# Reshaping a minibinder for a flavin reductase-like protein

The target was a flavin reductase-like domain-containing protein from Rhodobacterales, and the sequence used may represent one domain of it.

Target sequence: MSEQDQRALRDAFGRFATGVTVVTTREASGAPRGFTANSFSSVSLNPPLVLICIGNNAHSAPAFRAAPHFAINILTAAQQQTARLFASHSDEKFALTDWTSGAHDVPLLPGALATLVCAQHKLVEAGDHVILIGEVLQTDISDGPALGYHRGKFIEIPR

The site combined helix, strand and loop. It included the target's stretch from Gln80 to Ser90, the segment from Thr36 to Asn38, residues between Tyr149 and Phe154, and a helix near the N-terminus.

Starting binder, 63 residues: VKLTDIFTADEISRALRILAARRRGGGGDDIDVDDYNKYYTDEELFQALQEAGSVDFYYFPNV

Backbone model:
């Protein structure tokens, strides 16, 4: 597939507006890890399943493949710079943002619109990504405008 | 938190060279990384950082 074809495919995907998440976990060492993703989907209510897609070449992918638990932090519009931070390769992600330990010692981001603490349920290899399916163990929700992503731009989604 | 807090000077410099190469008559720009906002928005710089390979977040689901 040419670079022009890939660009056209990404442009088509971009017509589908999404929310934005930061997905967090701990390495076996105890070090917190996280990455920004817009590939979240609800999957099932019973059992309660969700998914996120992770690029095979993402720097945090090995941590999430190995992790028994992770959290999905659904972002508010006020957390746009948090989204940029967790999309970067910075070694300072958790030093530059507020975070706490939640259930199963997973990192959580205060001020998120919602947090989902998950157990890893299944990994599905899918081309240049892996689909991480989680079983939701605990939820917390708050109120506020959501952070969106549409056609390559962060947007605010009113409450 | 500013993009200069998030990305290294080298990462920002590479992104600025991509942006400069796209401008008509913008050859050889040596924009100070601390002054990028005189020329480009955070959105423009972030997209160039992604093109330069400095960002793991990619548009759905192709990162």
């Amino acid at each position: 597939m040419s670079e022009q074809d890939q660009r056209a495919l990404r442009d088509a995907f971009g017509r589908f507006a999404t929310g934005v998440t930061v997905v967090t976990t701990r390495e076996a060492s105890g070090a917190p890890r996280g990455f920004t993703a817009n590939s979240f989907s609800s999957v099932s209510l019973n059992p309660p399943l969700v998914l996120i897609c992770i690029g095979n070449n993402a720097h945090s992918a090995p941590a999430f493949r190995a992790a028994p638990h992770f959290a999905i932090n659904i972002l508010t519009a006020a957390q746009q710079q948090t989204a940029r931070l967790f999309a970067s390769h910075s070694d300072e992600k958790f030093a530059l943002t507020d975070w706490t330990s939640g259930a199963h010692d997973v990192p959580l981001l205060p001020g998120a619109l919602a947090t989902l603490v998950c157990a890893q349920h299944k990994l599905v290899e899918a081309g240049d990504h892996v689909i991480l399916i989680g079983e939701v163990l605990q939820t917390d929700i708050s109120d506020g405008p959501a952070l969106g992503y549409h056609r390559g731009k962060f947007i605010e989604i009113p409450r | 938190v500013k993009l200069t807090d998030i990305f290294t000077a080298d990462e920002i410099s590479r992104a600025l060279r991509i942006l400069a190469a796209r401008r008509r008559g913008g050859g050889g720009d040596d924009i100070d990384v601390d002054d990028y906002n005189k020329y480009y928005t955070d959105e423009e710089l972030f997209q160039a950082l992604q093109e330069a390979g400095s960002v793991d977040f990619y548009y759905f689901p192709n990162v």

The structures and binding effects described here all came from computation, and none was measured. Each variant introduced swaps into the working design, meaning the best binder up to that point, and was compared with it. Swaps came in pairs, so an outcome belongs to both together. Residues are the binder's unless identified as the target's.

## Variant 1

Phe7→Asp + Phe60→Met ranked far lower than the starting design and was dropped. Phe7 had rested against target Ser88, and Phe60 against target Phe13. With both rings gone, the binder could not be placed reliably. Lost nonpolar contact is a plausible cause, though either swap could have been responsible.

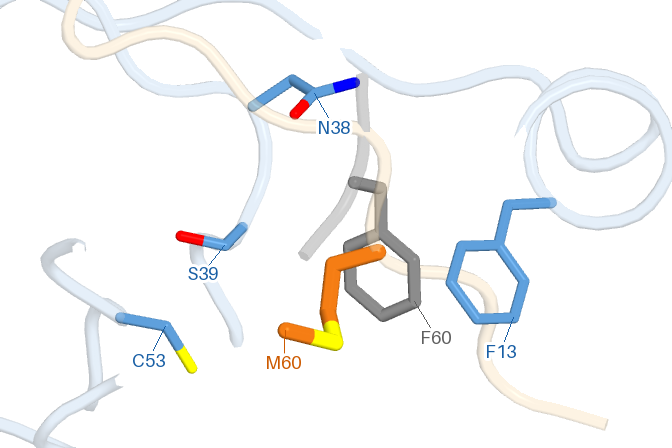
Phe60→Met is shown with the old side chain in gray, the new one in orange, and target Phe13, Asn38, Ser39 and Cys53 in blue. Dashes in these pictures mark polar contacts in a single prediction; the discussion ignores those that don't recur across predictions.

## Variant 2

Ile6→Arg + Tyr58→Met was strongly disfavored by the calculation. Ile6 had nestled against target Arg84 and Leu85, whereas Tyr58 only grazed target Asn38. No trustworthy complex emerged. An arginine at position 6 would bring positive charge toward the target's own arginine, which may have been costly.

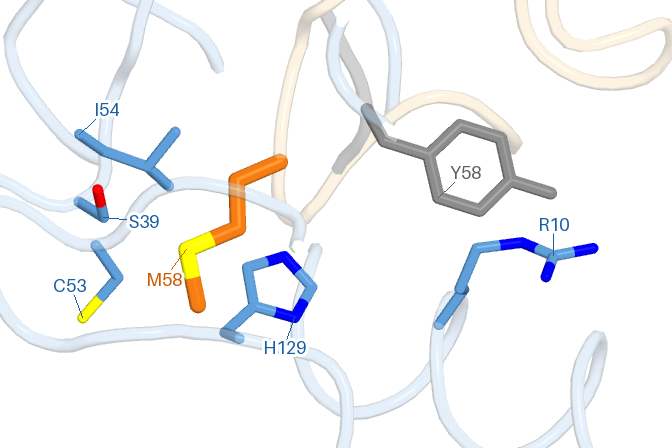
Tyr58→Met is shown with target Arg10, Ser39, Cys53 and His129.

## Variant 3

With Ser54→Asn + Pro61→Ile, the modelled interaction got weaker. Asn54 kept the serine's faint contacts with target Ser88 and His89 but not with target Ala87. Pro61 had brushed target Phe13, while Ile61 leaned on target Tyr149. A new packing contact was therefore no guarantee of improvement.

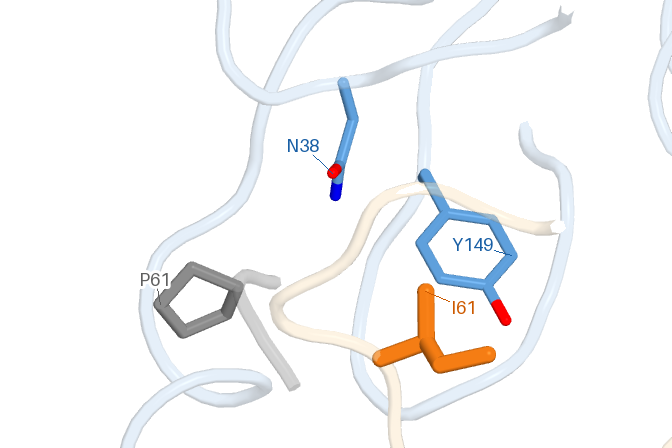
Pro61→Ile appears with target Asn38 and Tyr149, with the old binder overlaid on the new pose.

## Variant 4

Asp5→Glu + Phe7→Met was predicted to be highly deleterious. Asp5 had scarcely reached target Leu96, Phe7 had lain against target Ser88, and the new binder's position was uncertain. Methionine is nonpolar but flexible, so position 7 may need the flat shape of a ring as well as its hydrophobicity.

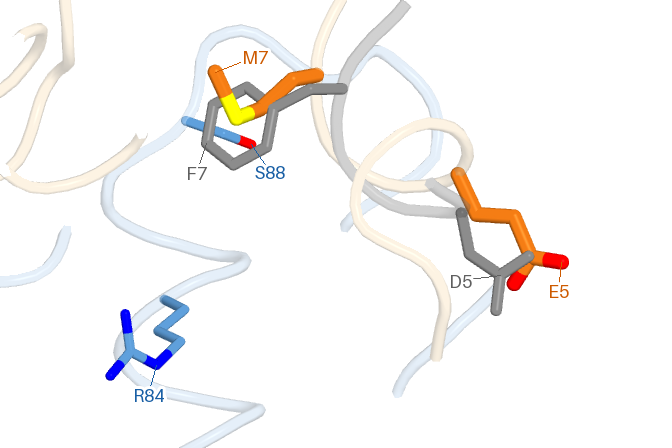
Asp5→Glu + Phe7→Met is drawn with target Arg84 and Ser88.

## Variant 5

Lys2→Gln + Glu11→Asp ranked lower. Position 2 skimmed target Gln81 before and after, while the shorter Asp11 lost the glutamate's marginal contact with target His89. These small differences do not readily explain the decline.

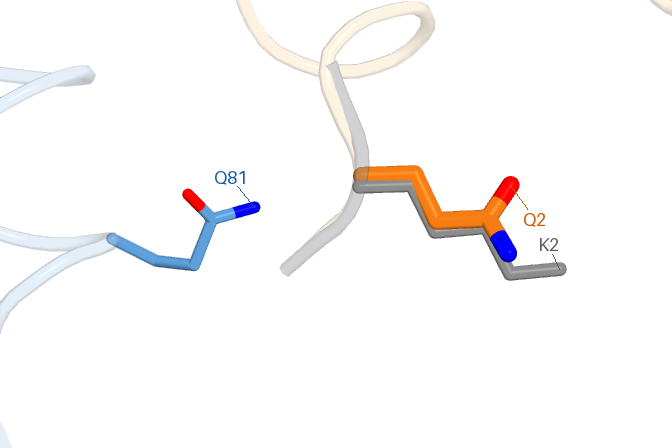
Lys2→Gln is shown with target Gln81.

## Variant 6

Glu11→Asp + Phe57→Ile weakened the modelled interaction. Asp11 again made no steady contact. The ring of Phe57 had spanned target Thr36, Ala37, Asn38 and Tyr149, whereas Ile57 reached target Thr36 and Ala87. The smaller, branched side chain probably filled this space less well.

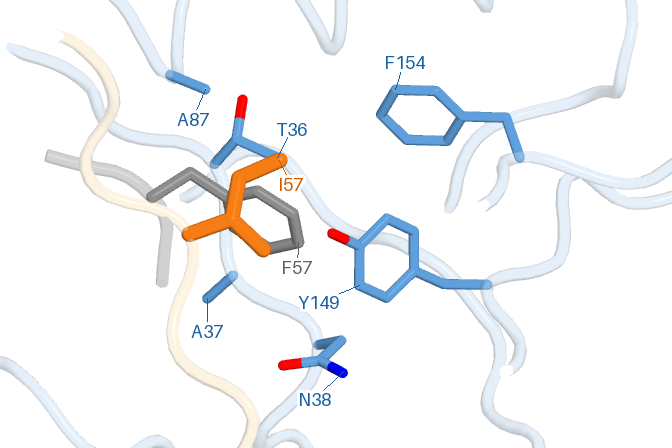
Phe57→Ile is shown among target Thr36, Ala37, Asn38, Ala87, Tyr149 and Phe154.

## Variant 7

Ile6→Arg + Gly53→Ala ranked far below the working design. Ile6 had covered target Arg84 and Leu85, Gly53 had just reached target His89, and the variant had no dependable placement. Charge repulsion at position 6 was again a possibility, although alanine could also have restricted a loop shape that glycine allows.

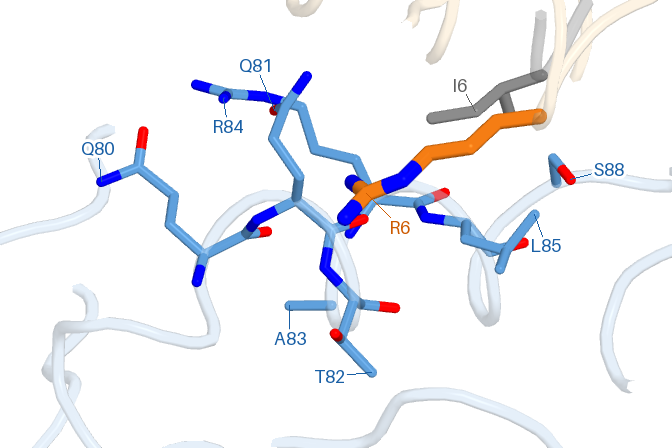
Ile6→Arg appears with target Gln81, Arg84, Leu85 and Ser88, with the variant overlaid on the earlier design's pose.

## Variant 8

Glu43→Asp + Pro61→Asp was predicted to be roughly neutral and was not kept. In the binder's second helix, position 43 exchanged packing against target Lys153 for a salt bridge with target Arg84. Position 61 went from grazing target Phe13 to lying against target Tyr149. Phe46, Gln47 and Phe60 also gained contacts, with target Ala87, Gly152 and Arg10 respectively. Other costs, perhaps a more flexible tail, may have offset these gains.

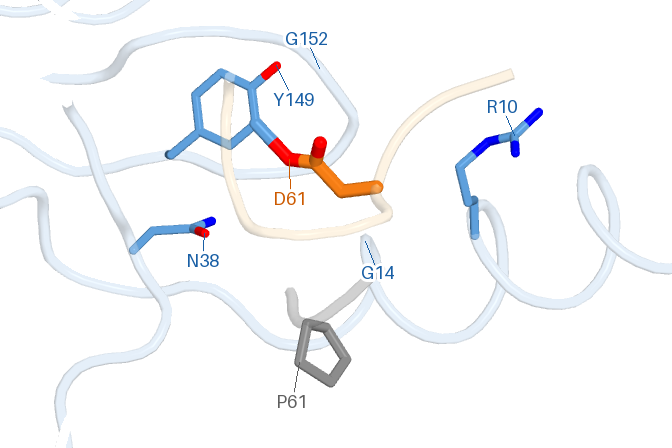
Pro61→Asp appears with target Arg10, Asn38, Tyr149 and Gly152, with the old binder overlaid on the new pose.

## Variant 9

For Glu43→Lys + Pro61→Ala, the modelled interaction was much weaker. Glu43 had sat against target Lys153, and Pro61 lightly against target Phe13. The new contacts could not be assigned, but a lysine near target Lys153 and Arg84 would plausibly be repelled.

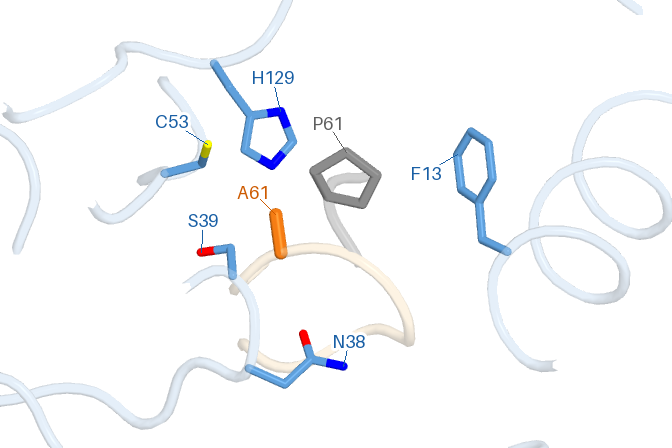
Pro61→Ala is drawn with target Phe13, Asn38, Ser39 and His129.

## Variant 10

Val1→His + Val55→Asn was heavily disfavored by the calculation. The backbone of Val1 had hydrogen-bonded to target Gln81, and Val55 had met target Ala87. No convincing arrangement was found afterward. Both swaps added polarity, and an amide may be a poor partner for the target alanine's methyl group.

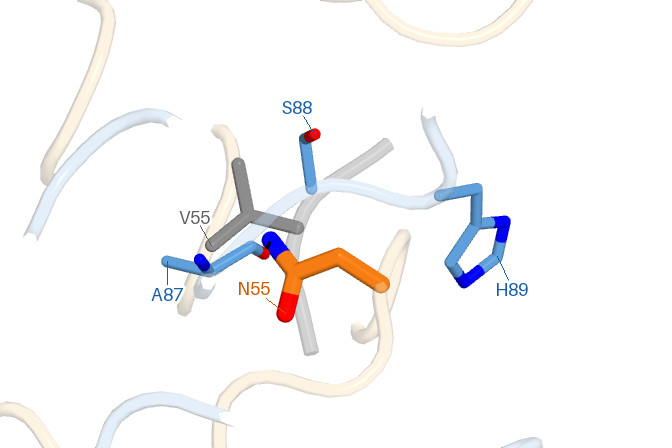
Val55→Asn is shown with target Ala87, Ser88 and His89.

## Variant 11

Gln47→His + Gly53→Tyr ranked much lower. Gln47 had hydrogen-bonded to the backbone of target Gly152, while Gly53 lay at the edge of target His89. The variant's binding geometry was unresolved. Histidine may have lacked glutamine's reach, or tyrosine may have crowded the binder's loop.

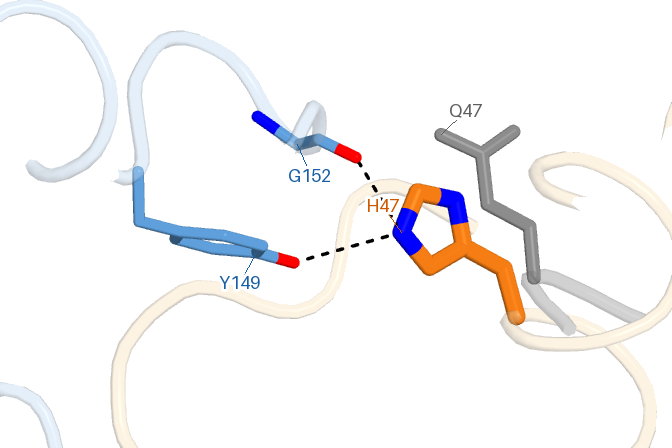
Gln47→His is shown with target Tyr149 and Gly152.

## Variant 12

Ile6→Lys + Pro61→Phe was predicted to be severely deleterious. It removed the isoleucine beside target Arg84 and Leu85 and the proline near target Phe13, and gave no reliable complex. Every variant with a positive charge at position 6 had now fared badly, suggesting a preference for a nonpolar side chain there.

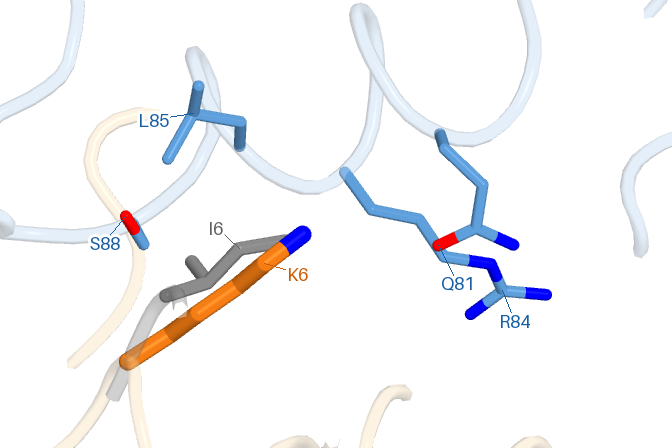
Ile6→Lys is drawn with target Gln81, Arg84, Leu85 and Ser88.

## Variant 13

Asp42→Lys + Phe57→Arg made the modelled interaction far weaker. Asp42 had only brushed target Gln81, but Phe57 had fitted between target Thr36, Ala37, Asn38 and Tyr149. The variant could not be positioned with confidence. Stripping water from an arginine to enter that uncharged patch would probably be expensive.

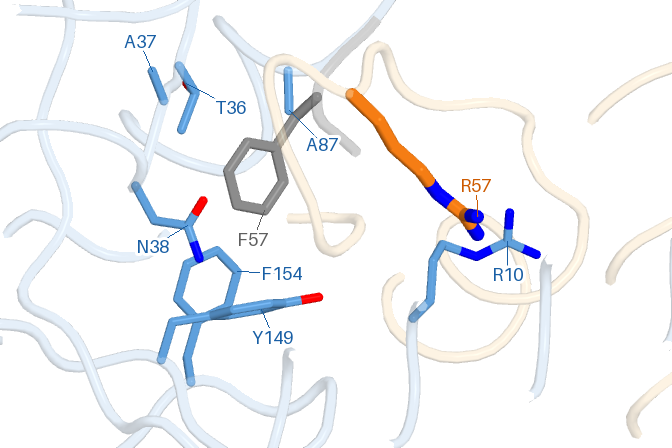
Phe57→Arg is shown with target Thr36, Ala37, Asn38, Tyr149 and Phe154.

## Variant 14

Ser54→Asp + Asp56→Ser was disfavored by the calculation. Position 54 stayed peripheral, near target Ser88 and His89. Ser56 preserved the backbone-to-backbone hydrogen bond with target Ala87, but lost the aspartate's hydrogen bond to target His89 and its packing against target Ala58 and His89. Those losses may have outweighed a new hydrogen bond from Gln50 to target Tyr149.

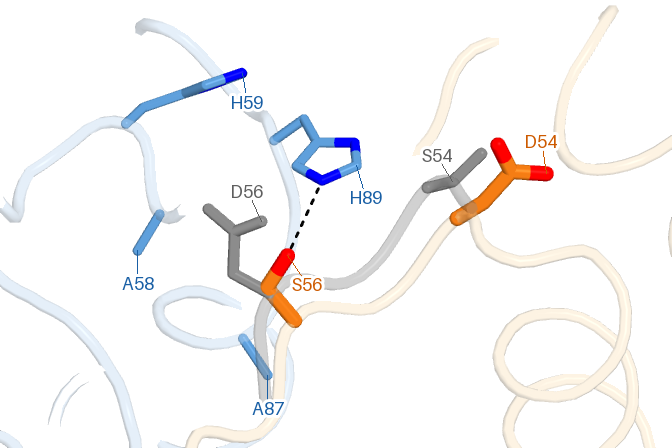
Ser54→Asp + Asp56→Ser is drawn with target Ala58, His59, Ala87 and His89.

## Variant 15

Val1→Ser + Asp56→Asn ranked far lower, leaving the starting sequence as the working design. The earlier hydrogen bonds, from Val1 to target Gln81 and from Asp56 to target Ala87 and His89, could not be traced in the uncertain model. Asparagine resembles aspartate in shape, so the missing charge may have mattered, as may the polar replacement at position 1.

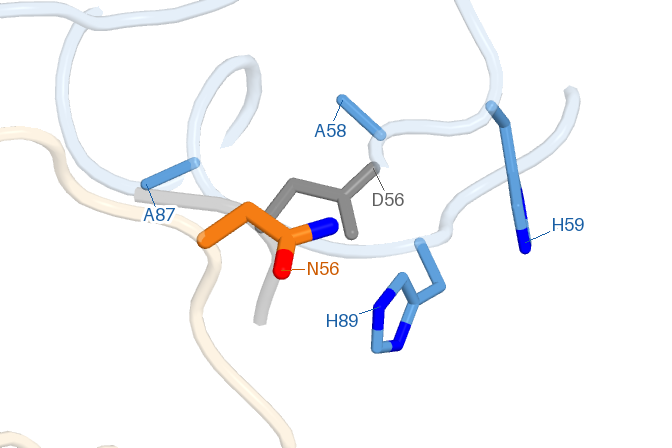
Asp56→Asn is shown with target Ala58, His59, Ala87 and His89.

## Variant 16

With Glu43→Asn + Tyr58→Pro, the modelled interaction got stronger, and this variant became the working design. Asn43 stayed against target Lys153 and added hydrogen bonds to target Arg84 and the backbone of target Phe154. An amide can both donate and accept hydrogen bonds, which may suit this spot. Where Tyr58 had grazed target Asn38, Pro58 settled against target Tyr149, perhaps also stiffening the loop.

The binder shifted as well. Asp42 gained a hydrogen bond to target Gln81, Gln47 closed against target Gly152, and Phe60 met target Gly55, while Val55 lost its packing with target Ala87.

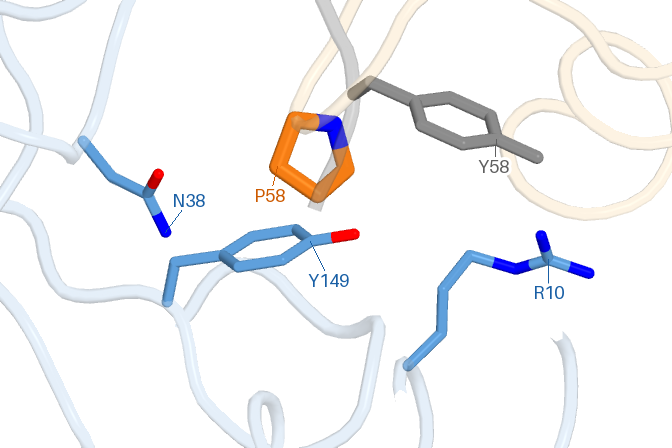
Tyr58→Pro is shown with target Arg10, Asn38 and Tyr149.

## Variant 17

Phe46→Leu + Phe60→Asn ranked far below the new working design and was dropped. Phe46 had lain against target Arg84 and Phe154, and Phe60 against target Gly55. No credible placement remained. Leucine may have been unable to replace a broad aromatic face at position 46, although neither swap was tested alone.

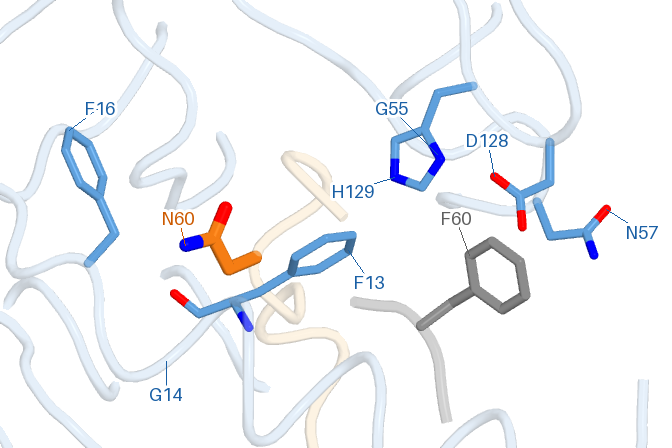
Phe60→Asn appears with target Phe13, Gly55, Asn57 and His129, with the variant overlaid on the earlier design's pose.

## Variant 18

Val1→Met + Phe60→Ser was predicted to be beneficial, and both swaps were carried forward. Met1 retained the backbone hydrogen bond to target Gln81 and added packing against target Gln81 and Leu85. Ser60 made only glancing contact with target Gly55 and Ala58. Val55 regained target Ala87, while Asp56 lost its packing against target His89.

The longer nonpolar chain at position 1 plausibly supplied the gain. The ring at position 60 was dispensable here, hinting that variants 1 and 17 suffered mainly from their other swaps.

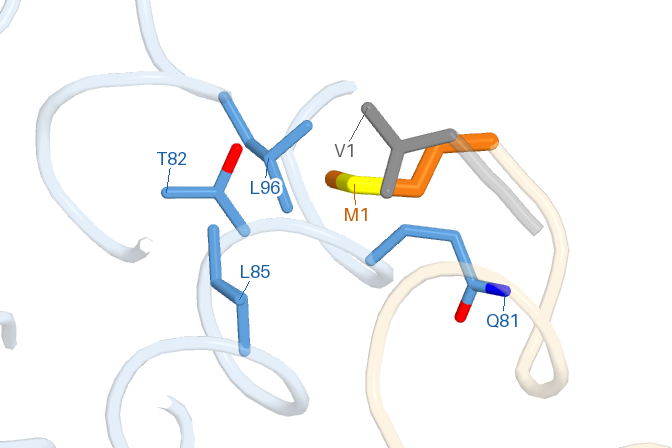
Val1→Met is drawn with target Gln81, Thr82, Leu85 and Leu96.

## Variant 19

Phe7→Pro + Tyr59→Phe was sharply disfavored by the calculation and was not kept. Phe7 had rested on target Ser88, and Tyr59 on target Arg10 and Phe13, but the variant's contacts could not be established. Position 59 kept its ring, making the proline the likelier cause, though the lost hydroxyl could have contributed.

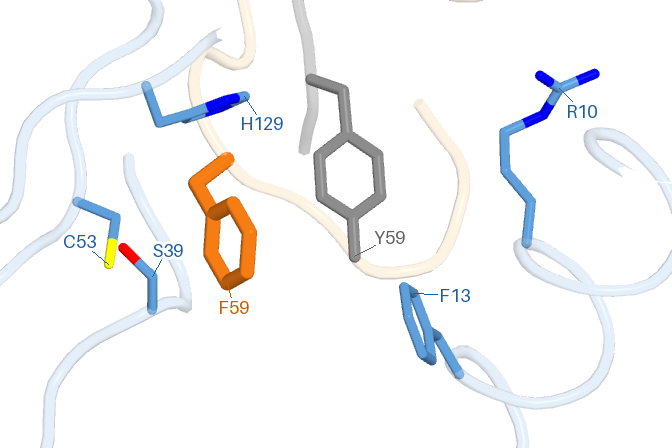
Tyr59→Phe is shown with target Arg10, Phe13, Ser39 and His129.

## The final design

The best design was variant 18, which ranked far higher than the start and had a confidently predicted interface. It carried Val1→Met + Glu43→Asn + Tyr58→Pro + Phe60→Ser.

Final sequence: MKLTDIFTADEISRALRILAARRRGGGGDDIDVDDYNKYYTDNELFQALQEAGSVDFPYSPNV

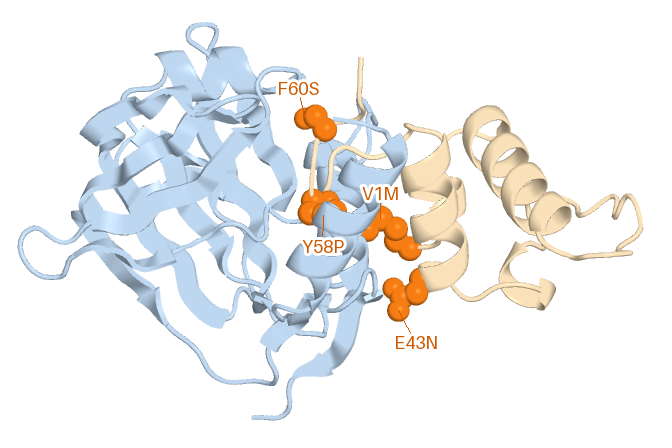
The whole final complex is shown with the target in pale blue, the binder in pale orange, and the side chains that differ from the start as orange spheres.

## What this target wants from a binder

Because the swaps were paired, preferences at single positions remain inferences. Along the target stretch bearing Gln81, Arg84, Leu85 and Ser88, the predictions favored nonpolar side chains, supplied by the binder's Met1, Leu3, Ile6 and Phe7.

On the binder's second helix, they favored hydrogen-bonding groups around an aromatic ring. Phe46 lay against target Arg84 and Phe154, and the short amide of Asn43 bonded to the same residues. Asp42, Gln47 and Gln50 bonded to target Gln81, Gly152 and Tyr149 respectively.

In the binder's tail, the favored arrangement put nonpolar Val55 on target Ala87, acidic Asp56 at target His89, and aromatic Phe57 between the target's Thr36 to Asn38 segment and its Tyr149 and Phe154. Pro58 adjoined target Tyr149, Tyr59 covered target Arg10 and Phe13, and Asn62 bonded to target Gln6. Position 60 could be small.

The predictions argued against positive charge at binder positions 6, 43 and 57, against removing the rings at 7, 46 and 57, and against polar replacements at 1 and 55. Variants that enlarged Gly53 or replaced Gln47 or Asp56 also ranked lower, so the calculations favored leaving those residues in place.